A phenylalanine on the face of a helix, flanked by acidic side chains, marks the site on our target, the archaeal protein archease. The binder is a minibinder of 78 residues.

Target sequence: MPLERGYRELEHTADAYIEAYGPTLEAAFEEAAKALFNVMIFIEKVEPKQEDKFTIEAEDKEALLMDWLSELLFRFMADGIAYRDFKIEKIEKTDEGYRLKAKAYGEPFILEKHGYKTEVKAVTYYRMEIIEGKDQCKVRFVLDL

Starting binder: DPELEELFDFLERDLEKALRLGLITERRYRLVKRKIEHAREKNSANGAKFIYYQGFLNPFPDHPAFKEFREFFEEYLA

The predicted pose of the binder on its target:
Amino acid sequence: MPLERGYRELEHTADAYIEAYGPTLEAAFEEAAKALFNVMIFIEKVEPKQEDKFTIEAEDKEALLMDWLSELLFRFMADGIAYRDFKIEKIEKTDEGYRLKAKAYGEPFILEKHGYKTEVKAVTYYRMEIIEGKDQCKVRFVLDL
Amino acid sequence: DPELEELFDFLERDLEKALRLGLITERRYRLVKRKIEHAREKNSANGAKFIYYQGFLNPFPDHPAFKEFREFFEEYLA
């Protein structure tokens, strides 16, 4: 049976407060990316027609999560790409901090197909938490709407 | 679009100012500079909007060093 993973909005006011979880930190980061796009568009309408590759490096795990989500938001804003699925190979410790390599699957954003639910202005450090348990990892973060 | 090009010029100038004033790290500077270059190559106003709102250049919205850019950007969006 697959291990439990997913995301949920803990609050949705002037900001969106999100918790994403999975059996590994990589899975939690993948679910966090899905949650980001689910705030903005109807993610279930996105087809995995293209694969984009990412390398993210940061000084600590919180900065890694910030830069991971911010890069995806940038791709949506600057390149008009809507993503549905994410695969993070491994979050590795490096001499200067951490690195992840990932693939994201999606297609060019089409308003009539994907919808536009909510504008996300920024990913923030406000209330950000990374919780690594033996059987479950969670990340929590706030999106500025 | 000459107004969009001026917007990117402002972004780069204020990025340099932020580094000089010690408001961002060199790592953050390089990350943001790469995003500015990408958005400029794509002629992307939405990319510029992202860079502004994400707060890479102006993490303190009331900081006087960035008042001129904030006014220019808001006028551009109008």

Every structure and binding outcome here comes from computation, and none has been measured.

That phenylalanine is the target's F74. Its helix also carries D67, S70, E71, L73, M77 and D79, and a strand running through K121 to T124 lies alongside. The binder meets this surface with its second and third helices. All mutations are in the binder, and each trial is compared with the parent, the best design so far.

The first trial is F to M at position 50, in the third helix, where the ring rests against the target's S70, L73, F74 and M77. The prediction is that binding stays about level, so the parent stands. Methionine loses S70 but keeps the three hydrophobic partners, which suggests that a flexible nonpolar chain can cover this patch about as well as a ring.

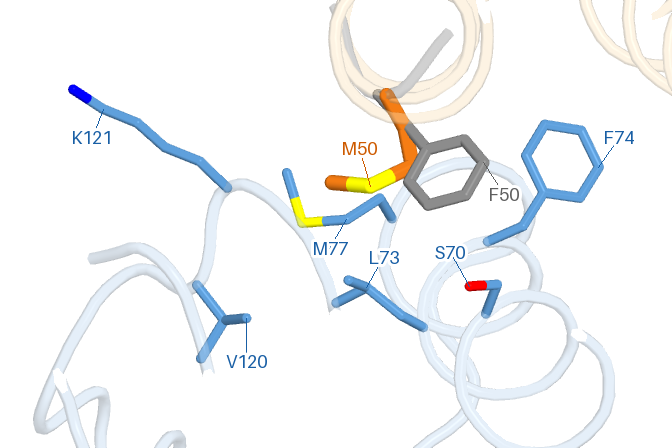
F to M at position 50, with the old side chain gray, the new one orange and target residues, including S70, L73, F74 and M77, blue. Here and below, any dashes link polar atoms that lie close in one sampled model; the discussion ignores those that don't recur across predictions.

Next comes Y to Q at position 53, also in the third helix, where tyrosine lies against the target's K121. Compared with the parent, the variant is predicted to bind worse, and it is dropped. Glutamine only grazes target E119 and K121, and the binder's R27 loses a hydrogen bond to the backbone of target E57. The ring probably offers the lysine's long hydrocarbon stem a surface that glutamine cannot.

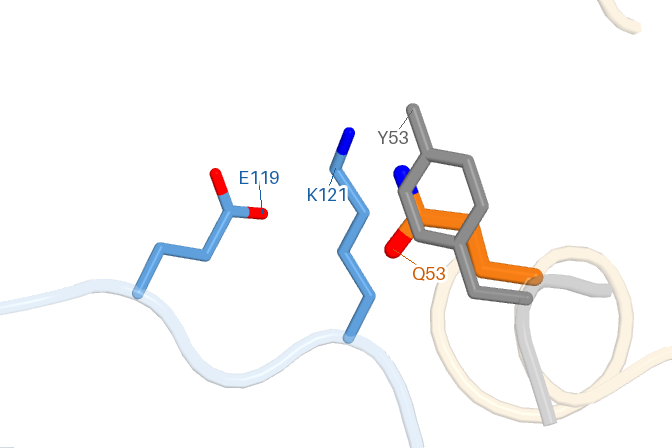
Y to Q at position 53, near target E119 and K121.

The third trial is N to G at position 43, a loop residue with no lasting target contact. The model estimates that this boosts binding, and the variant becomes the parent. Glycine makes no contact either, though the binder's N58 now touches target A122. The contacts do not really explain the gain; glycine may simply ease the turn between the two helices.

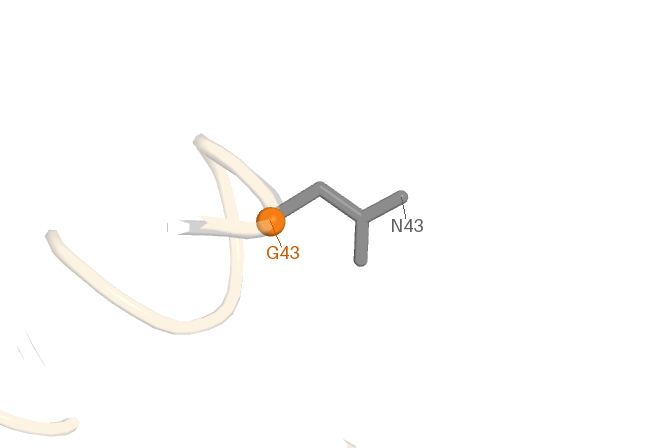
N to G at position 43, with no target residue close enough to draw.

Now take K to Q at position 35, in the second helix, where lysine forms a salt bridge with target E71 and leans on F74. Predicted affinity goes up, and the mutation is carried forward. Glutamine stays against F74 and hydrogen-bonds to E71, while the binder's K42 gains a salt bridge to target D79. A positive charge is apparently optional here, although why the amide does better is unclear.

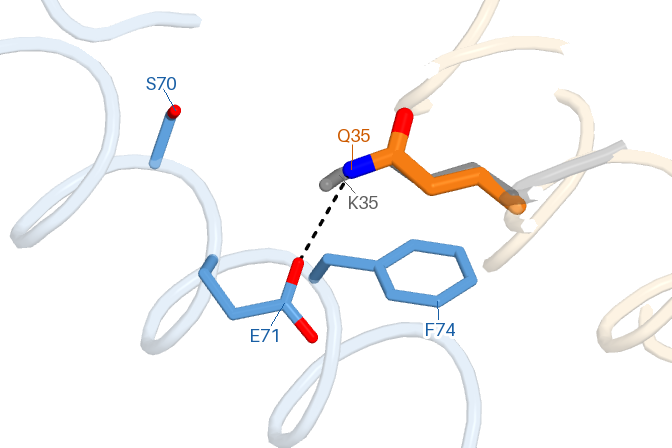
K to Q at position 35, beside target S70, E71 and F74.

The fifth trial pairs N to I at position 46 with I to F at position 51, third-helix residues that touch target M77 and F74 respectively. The computed call is that binding is down, so neither is kept. Both new side chains hold the same partners, but the surroundings shift. The binder's R28 and L31 gain contacts, its K42, Q54 and N58 each lose one, and its R34 comes near the like charge of target R75. The added bulk may reseat the binder, though we cannot pin that on either mutation.

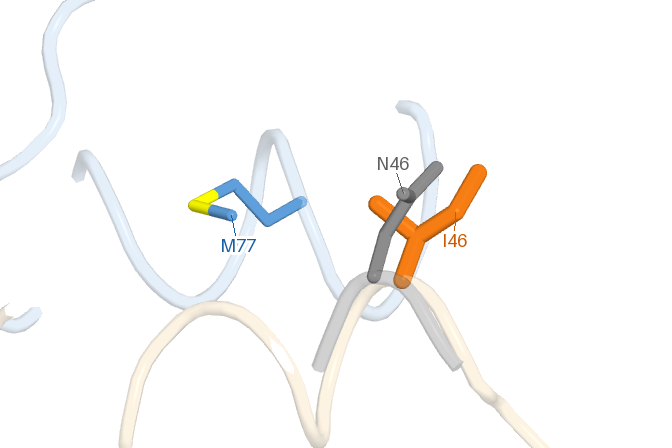
N to I at position 46, beside target M77.

Then comes Q to L at position 54, where the third-helix glutamine touches target S70 and A122 and hydrogen-bonds to the backbone of V123. Against the parent, the variant is modelled to bind far worse and is discarded. Leucine still touches S70 and A122 but cannot make the hydrogen bond, and the binder's K42, Y53 and N58 lose contacts too. The amide likely anchors this helix to the target's strand, whose backbone needs a polar partner.

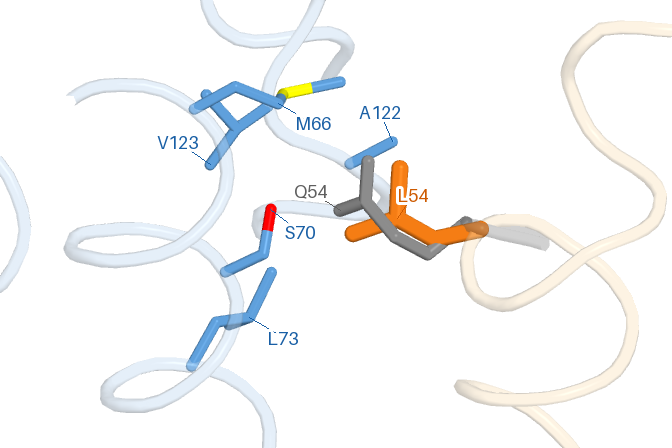
Q to L at position 54, among target M66, S70, L73, A122 and V123.

The seventh trial is Y to W at position 53, the tyrosine lying along target K121. The model estimates diminished binding, and tyrosine stays. Tryptophan still meets K121, but the binder's Q35 loses its hydrogen bond to target E71. With glutamine also falling short, the position seems to want tyrosine's particular size and shape, and a larger ring buys no new partner.

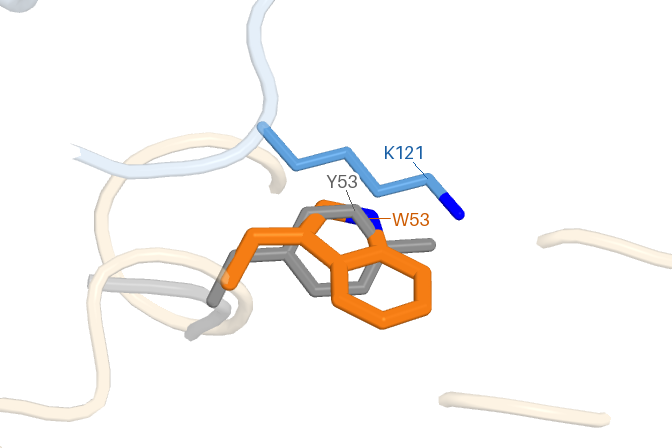
Y to W at position 53, beside target K121.

Next is Q to L at position 35, where glutamine bonds to target E71 and touches F74. Predicted affinity drops sharply, and the parent is unchanged. Leucine keeps F74 but has nothing to offer E71, and the binder's K42 and N58 lose their contacts. Lysine and glutamine both present a polar tip to that carboxylate, so leaving it unpaired beside a greasy group is the likely cost.

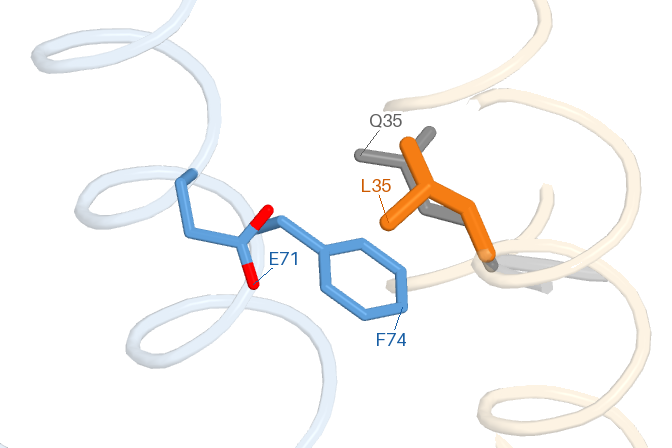
Q to L at position 35, beside target E71 and F74.

The ninth trial combines F to T at position 50 with I to S at position 51. Both original residues contact target F74, and the phenylalanine also covers S70, L73 and M77. The prediction is that binding is far down, and the pair is rejected. Threonine reaches only F74 and M77, and serine hardly brushes F74, though the binder's Q54 gains a hydrogen bond to target S70. Together, the small polar residues probably leave the hydrophobic patch poorly covered; their separate shares are unknown.

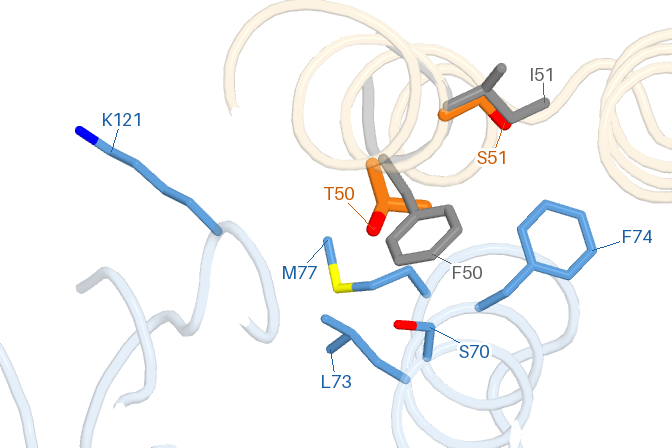
F to T at position 50 and I to S at position 51, facing target S70, L73, F74 and M77.

Now consider K to G at position 42, late in the second helix, where lysine touches target D79 and forms a salt bridge with it. The variant is predicted to bind about as well as the parent, which stays in place. Glycine has no stable contact with the target, so the bridge seems to be worth little, perhaps because water competes for it at the edge of the interface.

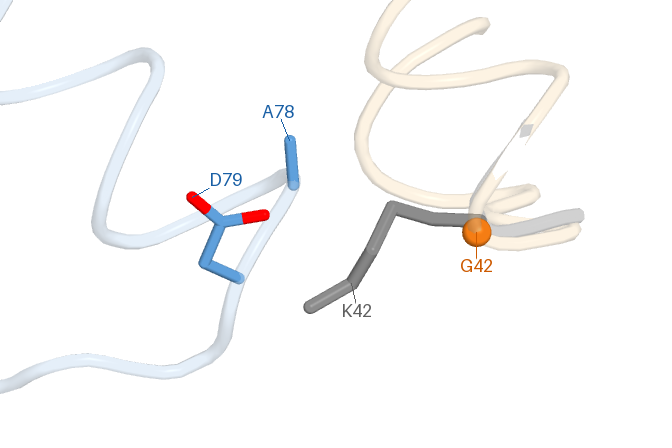
K to G at position 42, near target A78 and D79.

The eleventh trial is R to Q at position 28, in the second helix, where arginine forms a salt bridge with target D67. The model estimates weaker binding, so arginine is retained. Glutamine finds no steady partner, and the binder's Q35 loses its bond to target E71. This bridge does appear to matter, and a shorter, neutral side chain probably cannot replace it.

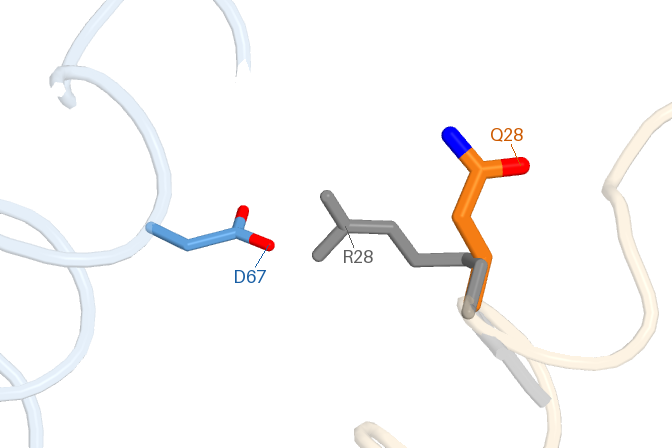
R to Q at position 28, near target D67.

Then we have N to F at position 58, a loop residue following the third helix that touches target A122. Predicted affinity goes down, and the mutation is set aside. The ring settles against target T124 and gives up A122. It may be too bulky for the spot asparagine occupies, but the contacts say little more.

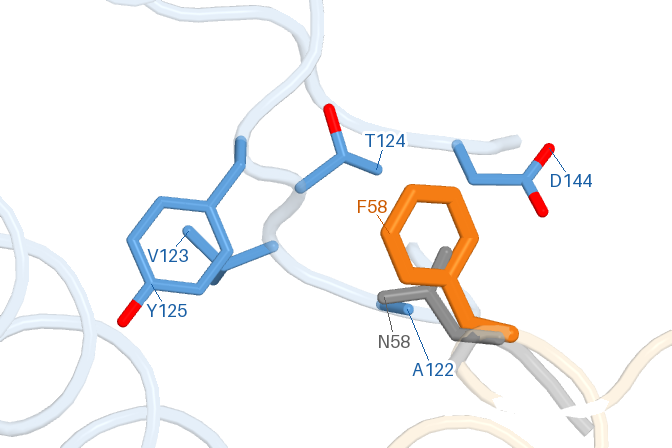
N to F at position 58, near target A122, V123, T124 and Y125.

The thirteenth trial joins R to E at position 27 with R to A at position 28. In the parent, the first arginine bridges to target E59 and D67, touches A58 and bonds to the backbone of E57, while the second bridges to D67. The computed call is that binding is much reduced, and the parent stands. The model cannot place this variant on the target with confidence, so there are no new contacts to read. Removing two positive charges and adding a negative one beside an acidic patch plausibly turns attraction into repulsion.

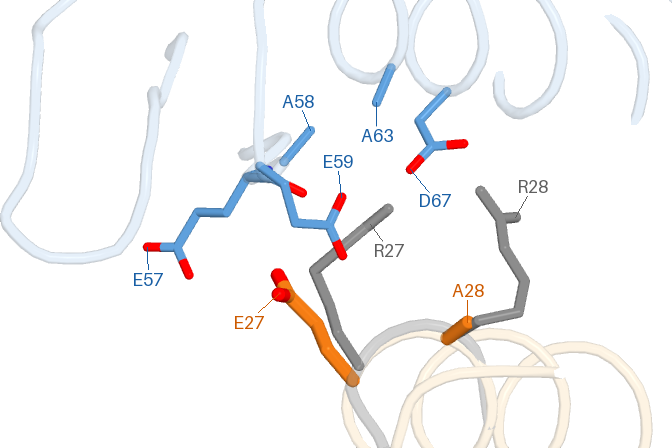
R to E at position 27 and R to A at position 28, laid onto the parent's pose near target E57, A58, E59 and D67.

Next, Q to R at position 35 comes with N to Q at position 58. The glutamine engages target E71 and F74, and the asparagine touches A122. This variant is predicted to bind better than the parent and takes its place. Arginine forms a salt bridge with E71, lies against F74 and S70, and hydrogen-bonds to S70. The new glutamine spans A122 and T124, while the binder's K49 loses its bridge to target E119. Both longer side chains reach additional partners, which may explain the gain, but neither can take the credit alone.

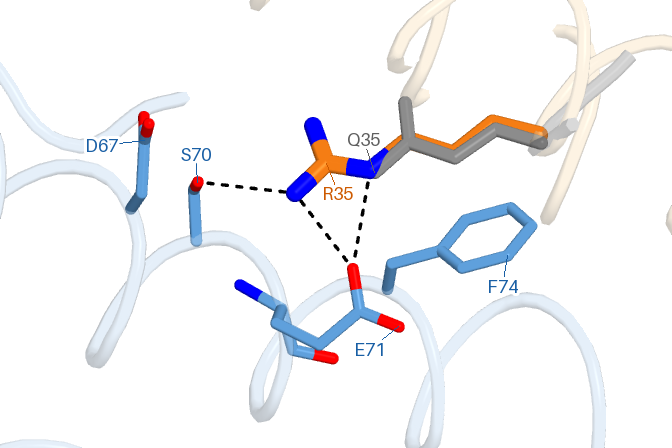
Q to R at position 35, among target D67, S70, E71 and F74.

The fifteenth trial is R to I at position 27 with R to T at position 35. In this parent, the first arginine touches target A58 and bridges to E59 and E96, and the second engages S70, E71 and F74. The model estimates a large loss of binding, and both arginines stay. Isoleucine sits among target E57, A58, E59 and E96 with no charge to offer, and threonine keeps only F74. The binder's R28 gains a bond to target Y125, while its Y53 loses K121. Giving up salt bridges at both positions is the likely cause, though their effects cannot be separated.

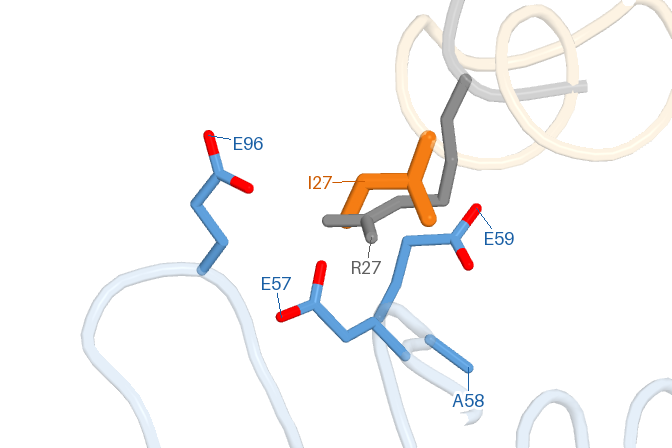
R to I at position 27, among target E57, A58, E59 and E96.

Then comes K to N at position 42, the lysine bridging to target D79. Predicted affinity holds steady, and the parent is kept. Asparagine makes a hydrogen bond to D79 instead. As with glycine, the position appears to care little about charge.

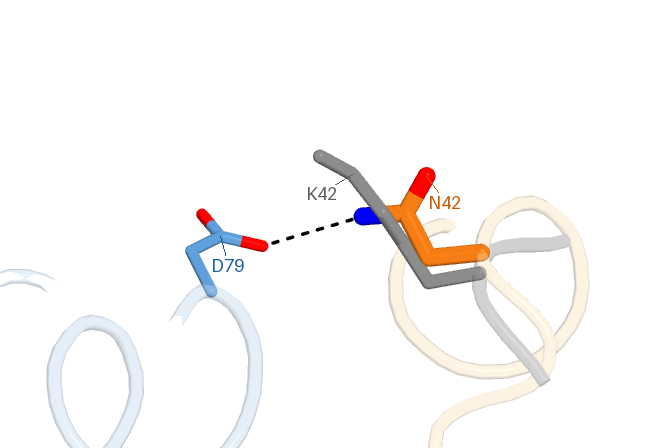
K to N at position 42, beside target D79.

The seventeenth trial tries F to M at position 50 on the current parent, where the ring still covers target S70, L73, F74 and M77. The prediction is that binding is flat, so phenylalanine remains. Methionine keeps all four partners this time, again suggesting that nonpolar bulk matters more here than aromaticity.

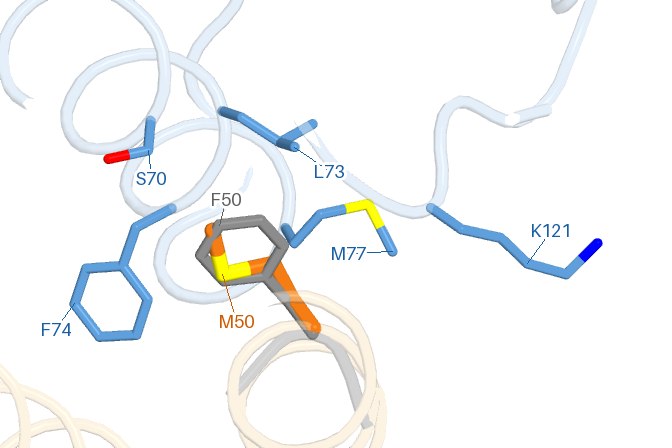
F to M at position 50, facing target S70, L73, F74 and M77.

The best design overall comes from the fourteenth trial. It differs from the start by K to R at position 35, N to G at position 43 and N to Q at position 58. It is predicted to bind far better than the starting binder, and its modelled interface is confident.

Final binder: DPELEELFDFLERDLEKALRLGLITERRYRLVKRRIEHAREKGSANGAKFIYYQGFLQPFPDHPAFKEFREFFEEYLA

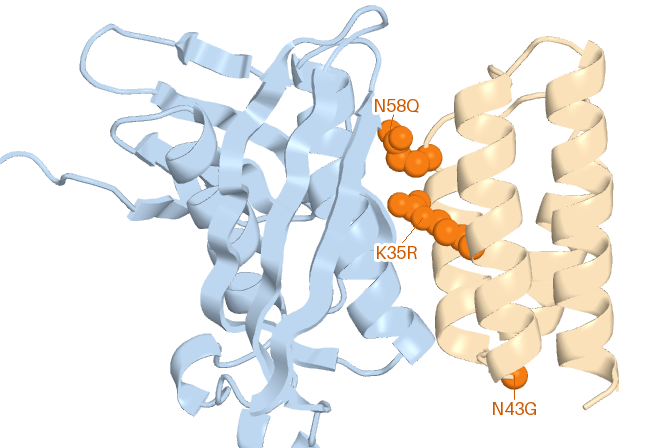
The final complex, with the target pale blue, the binder pale orange and the side chains that differ from the start as orange spheres.

For this target, the predictions favor a hydrophobic center with well-placed polar partners around it. Over the target's L73, F74 and M77, they favor phenylalanine or methionine at binder position 50, with isoleucine beside it at 51. Position 35 wants a long side chain that lies along target F74 and offers a polar tip to E71. Arginines at 27 and 28 suit the target's acidic E59, E96 and D67. Along the target's strand, the predictions favor tyrosine at 53 against K121, glutamine at 54 bonding to the backbone of V123, and an amide at 58 near A122. Glycine is favored in the loop at 43, and position 42 is tolerant.

The predictions argue against leucine at 35 or 54, shrinking 50 and 51 together to small polar residues, and stripping the positive charge from 27 and 28. They also discourage the larger rings tried at 53 and 58, and the paired hydrophobic substitutions at 46 and 51.